Client: Which surface does my 63-residue minibinder cover on this PIN domain-containing protein from Verrucomicrobiota?

Target: MLLSQLPPPDEHCLMTGIDTNILVRFFTRDDEAQAARAAEILTTHCSGDNPGFITNIVLVELVWVLSGHYRYARRDIAKAIETLIHAREIQFEYPDAVQYAHRIYANGLGDFSDALIGATSQLYGCGSTLTFDQQAARLSAFESA

Starting binder: PPLSESAIALLIAVDYLQAKKKHPEGISDEDMKAYLFRRAKGRISEAKTPEEARAIADKIVDN

Predicted structure:
């Protein structure tokens, strides 16, 4: 007997992945048409039942672009991230690691990416993360290599 | 359907960042809260209250 059982995935349960450029257009409004479309995606297409999915890679890239290219201050970027954290329209790949990295970043205790690397590794049971970076090594999740 | 409180907060966070860029000289917390309150109230399309709009504006400015 053939185990033929492959109905298609339930379409109304699929999340939508959100690429970095959607968030960049949303926050910066440097392209009016794309900013309007990004706002529609994040506030109307995404919902508590069908959230937008944001990976660690996207968040690291977002912070890097907002601080480096757009020159937003750390405190202002931290406010943008905090709003994403509390949005029912958004689901993160590693929500506990994102909350930690936001706290480290908002309080000026380290880089967002370093905090996210360390916290994500701890979620998988790593005792420490080795680094050559002296600044990263100040975070409790890291050790100097 | 009407926007959730968190969807409105996302839009108001964008308004905050835009105001910061337009005013490199700085904006007082009081003026920023007043501006964001007007923006949040203008985005309320159904049975949300002015108190909810003020809470959104205050949260963004205060934290």
């Amino acid at each position: 007997m053939l185990l033929s059982q492959l109905p298609p995935p339930d379409e109304h349960c699929l999340m939508t992945g959100i690429d970095t450029n959607i968030l960049v257009r949303f926050f910066t409004r440097d392209d009016e048409a794309q900013a309007a479309r990004a706002a529609e995606i994040l506030t109307t297409h995404c919902s508590g039942d069908n959230p937008g999915f944001i990976t660690n890679i996207v968040l690291v890239e977002l912070v890097w672009v907002l601080s480096g290219h757009y020159r937003y201050a750390r405190r202002d970027i931290a406010k943008a991230i905090e709003t994403l954290i509390h949005a029912r329209e958004i689901q993160f790949e590693y929500p506990d690691a994102v909350q930690y990295a936001h706290r480290i970043y908002a309080n000026g205790l380290g880089d967002f990416s370093d905090a996210l690397i360390g916290a994500t590794s701890q979620l998988y049971g790593c005792g420490s993360t080795l680094t050559f970076d002296q600044q990263a090594a100040r975070l409790s999740a890291f050790e100097s290599a | 359907p009407p926007l959730s409180e968190s969807a409105i907060a996302l839009l108001i966070a964008v308004d905050y960042l835009q105001a910061k860029k337009k005013h490199p000289e700085g904006i007082s917390d009081e003026d920023m809260k007043a501006y964001l309150f007007r923006r949040a109230k203008g985005r309320i399309s159904e049975a949300k209250t002015p108190e909810e709009a003020r809470a959104i504006a205050d949260k963004i400015v205060d934290n």

Consultant: A largely helical face, with the target's F26, F27, T83 and L84 in the middle, T43, R88 and E89 at one end, and Y72, D76 and K79 toward the other. The binder lays helix 1 across it, and the end of helix 3 reaches target K79. All structures and binding changes here are a model's predictions rather than observations. Each mutant is built on, and compared with, the best design so far, the incumbent.

Client: Would you expect A13M/E46P to loosen the binder's hold?

Consultant: No, the predicted hold tightens, and this mutant becomes the incumbent. In helix 1, A13 reaches only target T83, whereas methionine also lies against K79 and A80. Loop position 46 makes no lasting contact either way. The longer nonpolar side chain plausibly fills spare room, though the proline may contribute too.

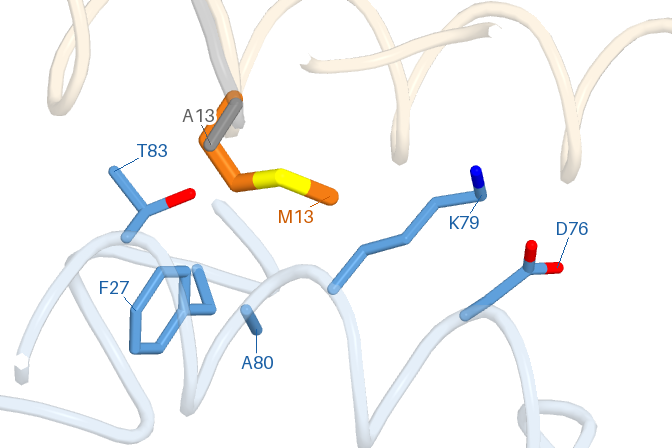
A13M beside target F27, D76, K79, A80 and T83, with the old side chain gray, the new one orange and target residues blue. These views use one predicted model apiece and draw its polar contacts as dashes; the description keeps to bonds found in a majority of the models.

Client: Will the target be bound less tightly after M13Q/K59R?

Consultant: Yes, less tightly, the model says. Glutamine keeps methionine's neighbors and adds a hydrogen bond to target T83, while position 59 in helix 3 loses its faint contact with target E82 and H86. Burying a polar amide may cost more than the bond repays, but the two substitutions aren't separated.

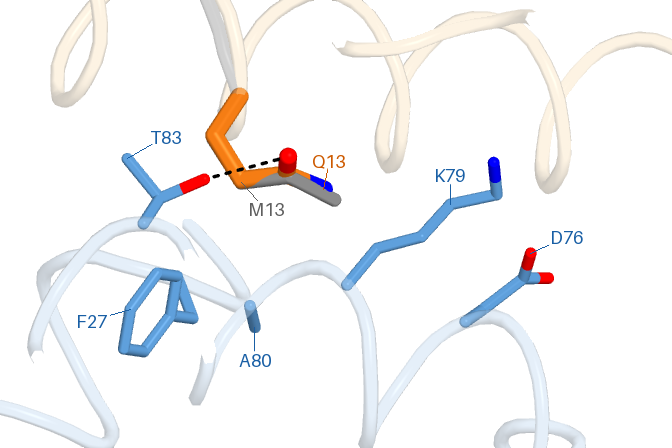
M13Q with target F27, D76, K79, A80 and T83.

Client: Is N63I predicted to be a gain-of-affinity substitution?

Consultant: No, computed affinity is about the same, so N63 stays. The binder's last residue goes from grazing target K79 and E82 to resting against them. Nonpolar contact with these charged residues seems to be worth little at the chain's end.

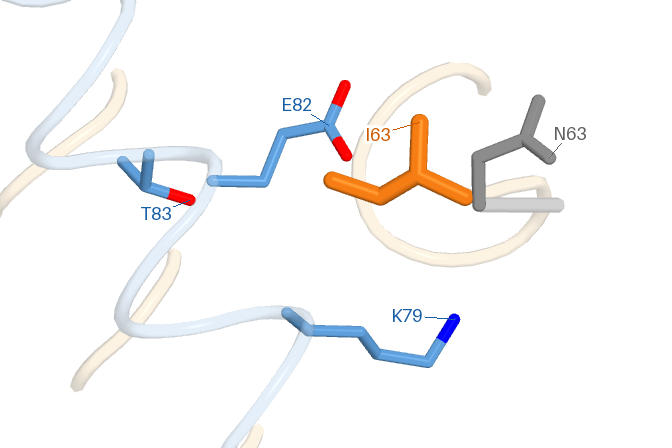
N63I with target K79, E82 and T83.

Client: Tell me whether M13W improves the predicted affinity.

Consultant: No, it drops sharply in the model. Tryptophan reaches target F27 and D76 but leaves T83. Binder Q18 gains a hydrogen bond to the target's F27 backbone, yet binder Y16 loses its bond to D76 and its packing against D76 and K79. The rigid ring appears to crowd out Y16 where flexible methionine fits alongside it.

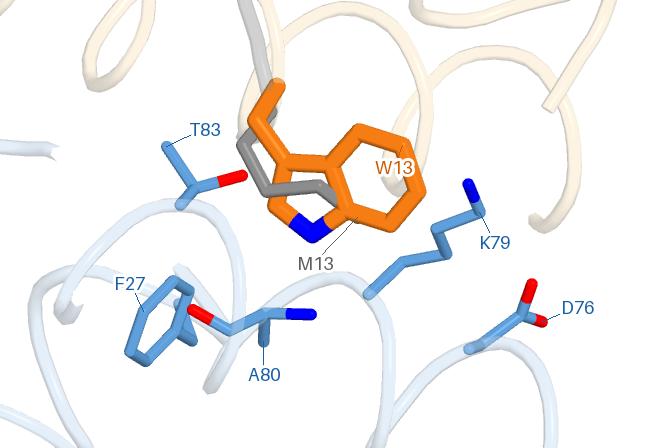
M13W with target F27, D76, K79, A80 and T83.

Client: Is modelled binding gained or reduced with A9V/K21Y?

Consultant: Neither; it's predicted to stay level, and the incumbent stands. In helix 1, valine settles against target T83, which alanine only brushes. Tyrosine replaces a loosely engaged lysine, lying against target Y72 and D76 and hydrogen bonding to D76 and the A73 backbone. Binder D62's backbone also bonds to target R75, and binder K20 no longer sits near that like charge. The contacts don't explain why this brings no gain.

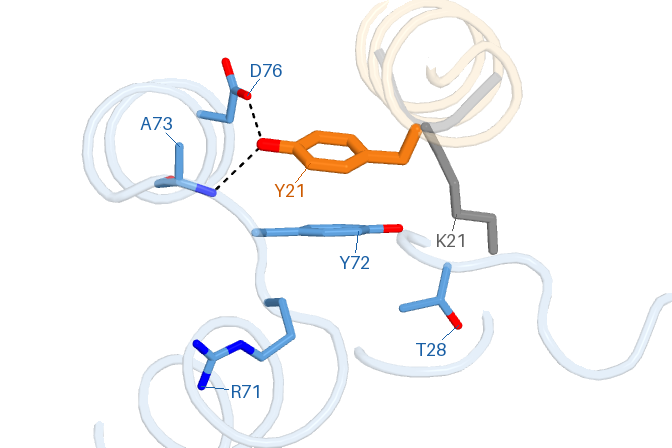
K21Y with target T28, R71, Y72, A73 and D76.

Client: Say what P50E does to the interaction.

Consultant: Nothing notable; the predicted interaction holds, and P50 stays. Neither residue engages the target from this spot in helix 3, so the new charge has no evident partner there.

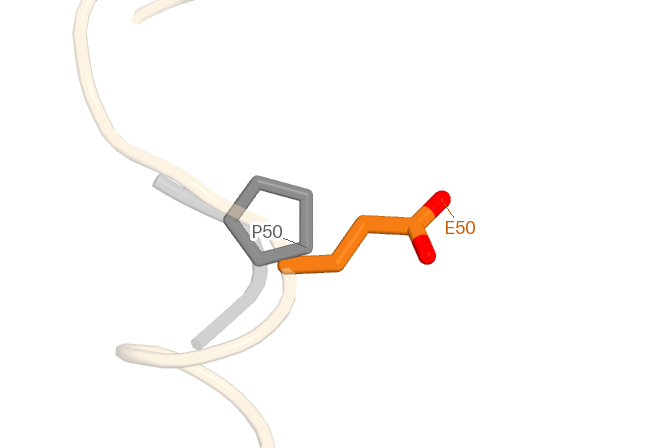
P50E, with no target residue near enough to draw.

Client: Would you expect Y16D/V61W to loosen the hold?

Consultant: Yes, the predicted hold loosens greatly, and the model finds no reliable placement for the binder. In the incumbent, Y16 on helix 1 hydrogen bonds to target D76 and leans on D76 and K79, while V61 on helix 3 bonds to K79 through its backbone. Aspartate would remove the ring and face D76 with a like charge, a plausible cause, although V61W comes with it.

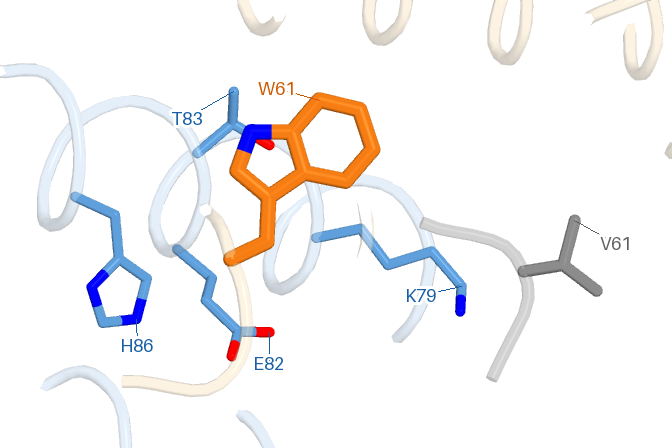
V61W laid onto the earlier design's pose, with target K79, E82, T83 and H86.

Client: Will the target be bound less tightly after A9F/V61W?

Consultant: Yes, less tightly by prediction. Phenylalanine skims target T83 just as alanine does. W61 keeps the backbone bond to target K79, and binder N63 adds another, so the contacts don't account for the loss. Since V61W can coexist with a defined pose, Y16D looks the likelier reason the previous mutant lacks one.

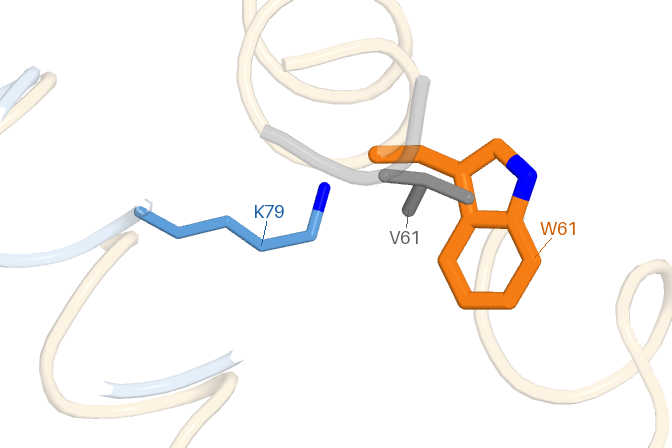
V61W with target K79.

Client: Is A7L/L11Y/L17E/V61H a gain-of-affinity combination in the model?

Consultant: No, predicted affinity falls steeply, and no dependable pose emerges. On the incumbent's helix 1, A7 meets target T43, L11 meets F26 and T43, and L17 meets F27, Y72 and D76. Larger residues at 7 and 11 might crowd the target, and glutamate at 17 would bring charge beside aromatic rings and an acid. With V61 changing too, no single substitution can be blamed.

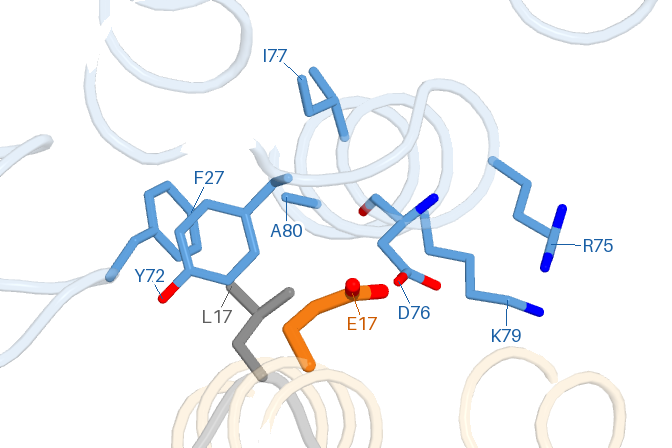
L17E laid onto the earlier design's pose, with target F27, Y72, R75, D76, I77, K79 and A80.

Client: Tell me whether A47S improves the predicted affinity.

Consultant: Yes, computed affinity improves, and A47S joins the incumbent. This binder loop position has no lasting target contact before or after, so the interface offers no explanation. Serine might steady the loop, but that is a guess.

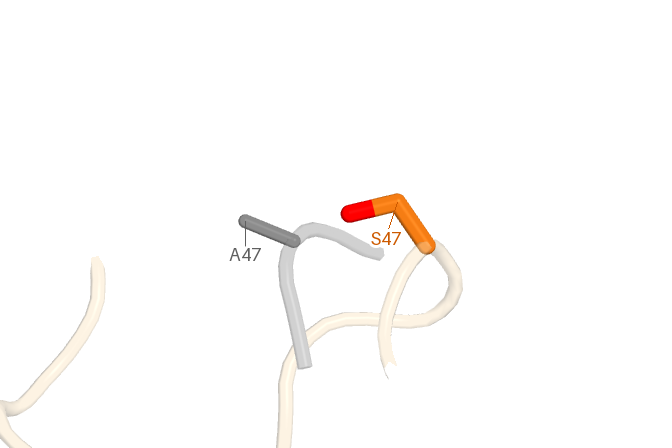
A47S with the old binder laid onto the new pose and no target residue near enough to draw.

Client: Is modelled binding gained or reduced with L3G/L11Q?

Consultant: Reduced, in the prediction. Glycine removes the opening loop's contact with target T43. Glutamine at 11 keeps T43 but gives up target F26, and binder L10 picks up T43. Both substitutions strip away nonpolar surface, which probably explains the loss, though their shares are unknown.

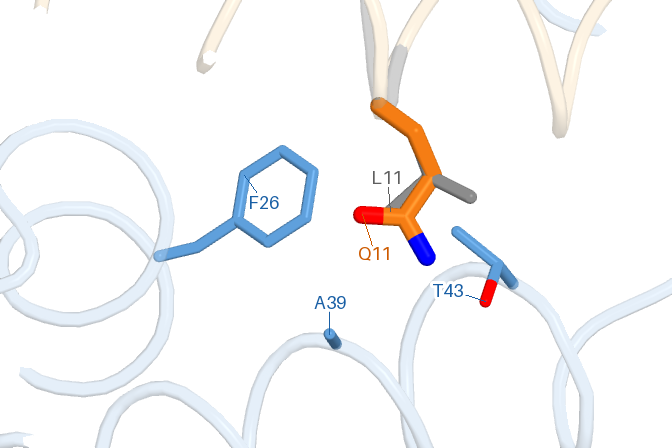
L11Q with target F26, A39 and T43.

Client: Say what S4L does to the interaction.

Consultant: It greatly loosens the predicted interaction. Just ahead of helix 1, S4 sits against target R88 and hydrogen bonds to E89. Leucine does neither and only grazes E89, and a new bond from binder A7's backbone to E89 doesn't compensate. This lone substitution suggests that the charged target loop favors a small polar partner.

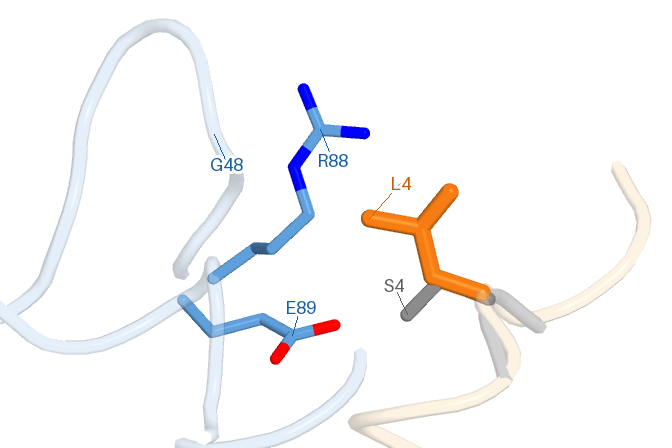
S4L with target G48, R88 and E89.

Client: Would you expect A7S/L10D to loosen the hold?

Consultant: Yes, the predicted hold is far looser, with no trustworthy pose. The incumbent's L10 nestles among target F26, T83, L84 and A87, where aspartate would bury a charge in largely nonpolar surroundings. That seems costlier than serine beside target T43, but neither substitution appears alone.

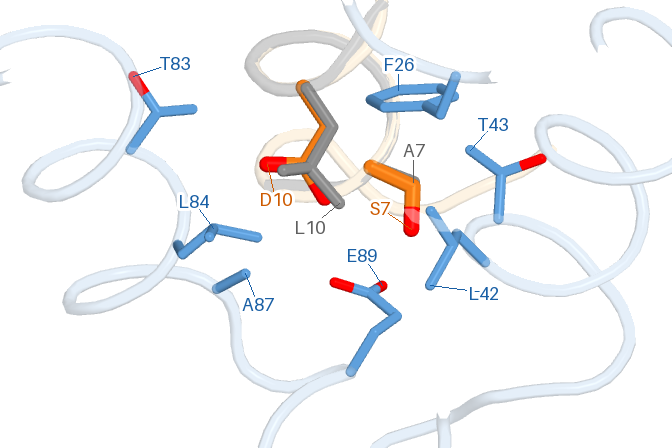
L10D and A7S laid onto the earlier design's pose, with target F26, L42, T43, T83, L84, A87 and E89.

Client: Will the target be bound less tightly after L3F/L10H/V14I/K20G?

Consultant: Yes, far less tightly by prediction, and again the placement is uncertain. Histidine puts a polar ring at the L10 site, and glycine removes binder K20's salt bridge with target D76 and may weaken helix 1. Bulk is also added at L3, by target T43, and at V14, by target F26, F27 and R29. Any of these could contribute.

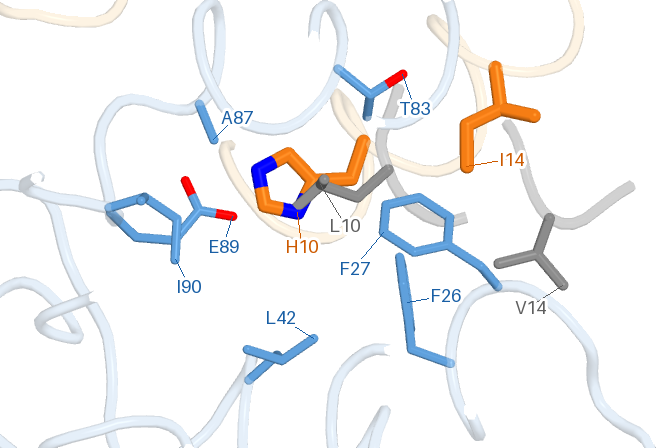
L10H and V14I with target F26, F27, L42, T83, A87, E89 and I90.

Client: Is E5L/K41M/K48Q/K59R a gain-of-affinity combination in the model?

Consultant: Yes, predicted affinity improves, and all four enter the incumbent. They lie in helix 1, helix 2, a loop and helix 3, respectively, and none of the new residues keeps contact with the target. Position 59 loses its light touch on target H86, while binder K21 gains a hydrogen bond to the target's T28 backbone. The benefit looks indirect and can't be assigned to one substitution. K59R's presence here does make M13Q the likelier cause of their earlier joint loss.

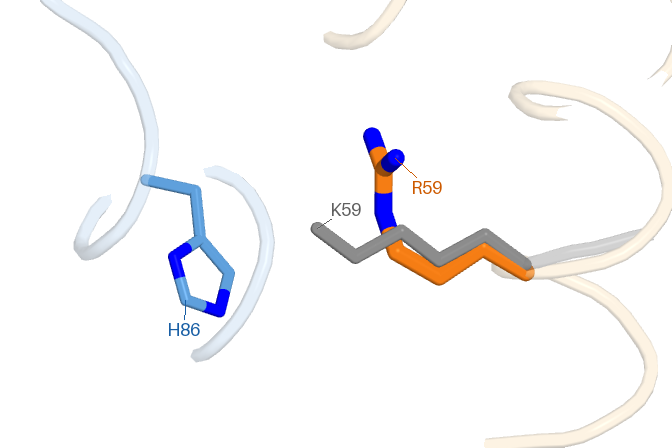
K59R with target H86.

Client: Tell me whether I44M/P50E improves the predicted affinity.

Consultant: No, it's steady in the model, and neither is kept. Binder loop position 44 and helix position 50 stay clear of the target with either residue, which fits the neutral result for P50E alone.

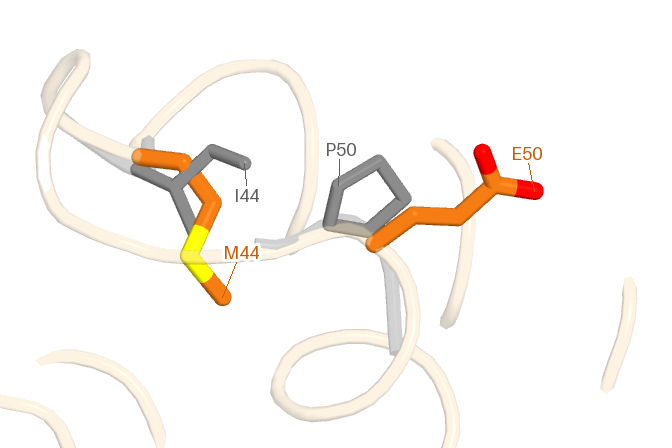
I44M and P50E, with no target residue near enough to draw.

Client: Is modelled binding gained or reduced with A7R/N63R?

Consultant: Reduced, the model says. R7 forms a salt bridge with target E89 and hydrogen bonds to the target backbone at T43 and C46, but binder L3 loses its packing on T43 and binder S4 its packing on R88. R63 trades asparagine's hydrogen bond to target E82 for a backbone bond to K79. The long arginine at 7 may displace its neighbors, though either substitution could be responsible.

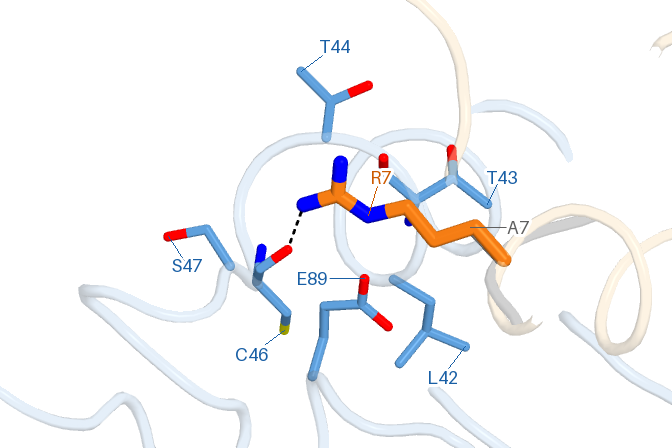
A7R with target L42, T43, T44, C46, S47 and E89.

Client: Say what S4N/S6W does to the interaction.

Consultant: It loosens the predicted interaction. N4 still bonds to target E89 but leaves R88. At the start of helix 1, tryptophan gives up serine's hydrogen bonds to E89 and the R88 backbone, bonding instead to the target's T83 backbone and lying against A87, E89 and I90. Binder L10 shifts from target L84 and A87 toward F27 and L42, and binder K21 loses its bond to T28. The added bulk seems to reseat the helix less favorably.

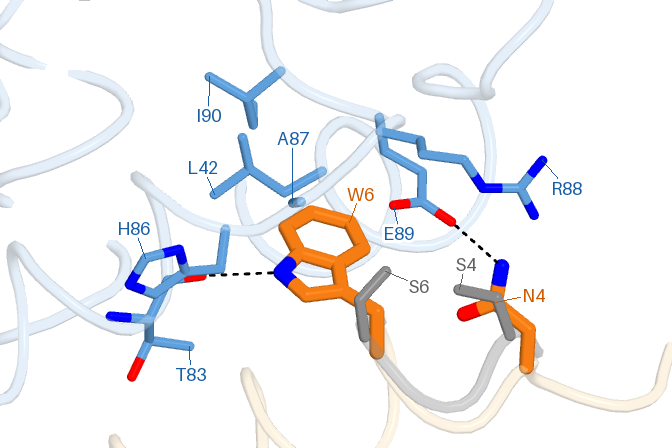
S6W and S4N with target L42, T83, H86, A87, R88, E89 and I90.

Client: Would you expect A9K to loosen the hold?

Consultant: No, the predicted hold is essentially unchanged, so A9 stays. Lysine makes firmer contact with target T83 and a salt bridge with E82. At the interface's edge, water may compete well enough to cancel the benefit.

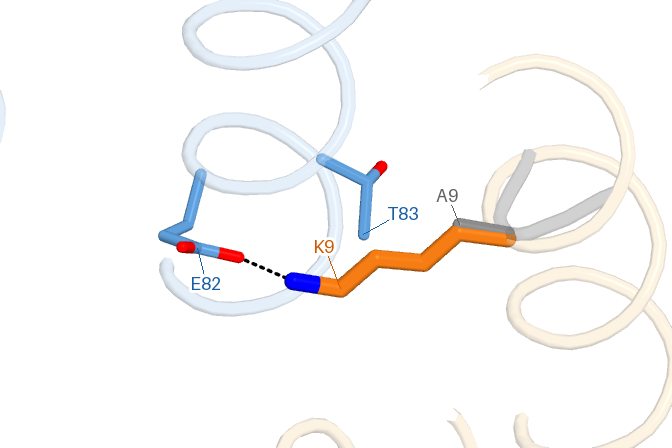
A9K with target E82 and T83.

Client: Which design is best overall?

Consultant: The one carrying E5L/A13M/K41M/E46P/A47S/K48Q/K59R. It is predicted to bind far better than the start, with a confidently modelled interface, though M13 is its only new residue in steady contact with the target.

Final binder: PPLSLSAIALLIMVDYLQAKKKHPEGISDEDMKAYLFRRAMGRISPSQTPEEARAIADRIVDN

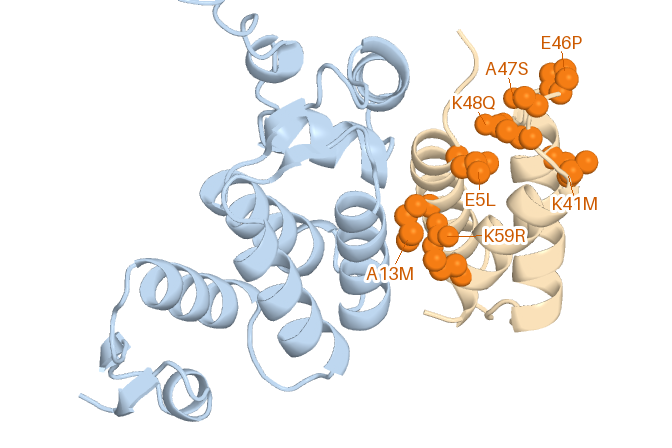
The whole final complex, with the target pale blue, the binder pale orange and side chains that differ from the start as orange spheres.

Client: So what does this target want from a binder?

Consultant: The predictions favor a nonpolar stripe along helix 1. Binder L10, L11, V14 and L17 cover the patch around target F26 and F27, L3 and A7 meet target T43, and a flexible methionine at 13 lies over target K79, A80 and T83. Polar contacts flank that stripe: small serines at 4 and 6 for target R88 and E89, and Y16 and K20 for target D76. The binder's backbone at 60 and 61 holds target K79.

The predictions disfavor leucine at 4 and tryptophan at 13. Less directly, since these come in combinations, they argue against polar or charged residues in the stripe, an acid at 16, and bulk at 6 or 7. Extra contacts at 9, 21 and 63 bring no computed gain, while some changes away from the interface do. Above all, the predictions favor preserving the seating of helix 1 over adding bonds that disturb it.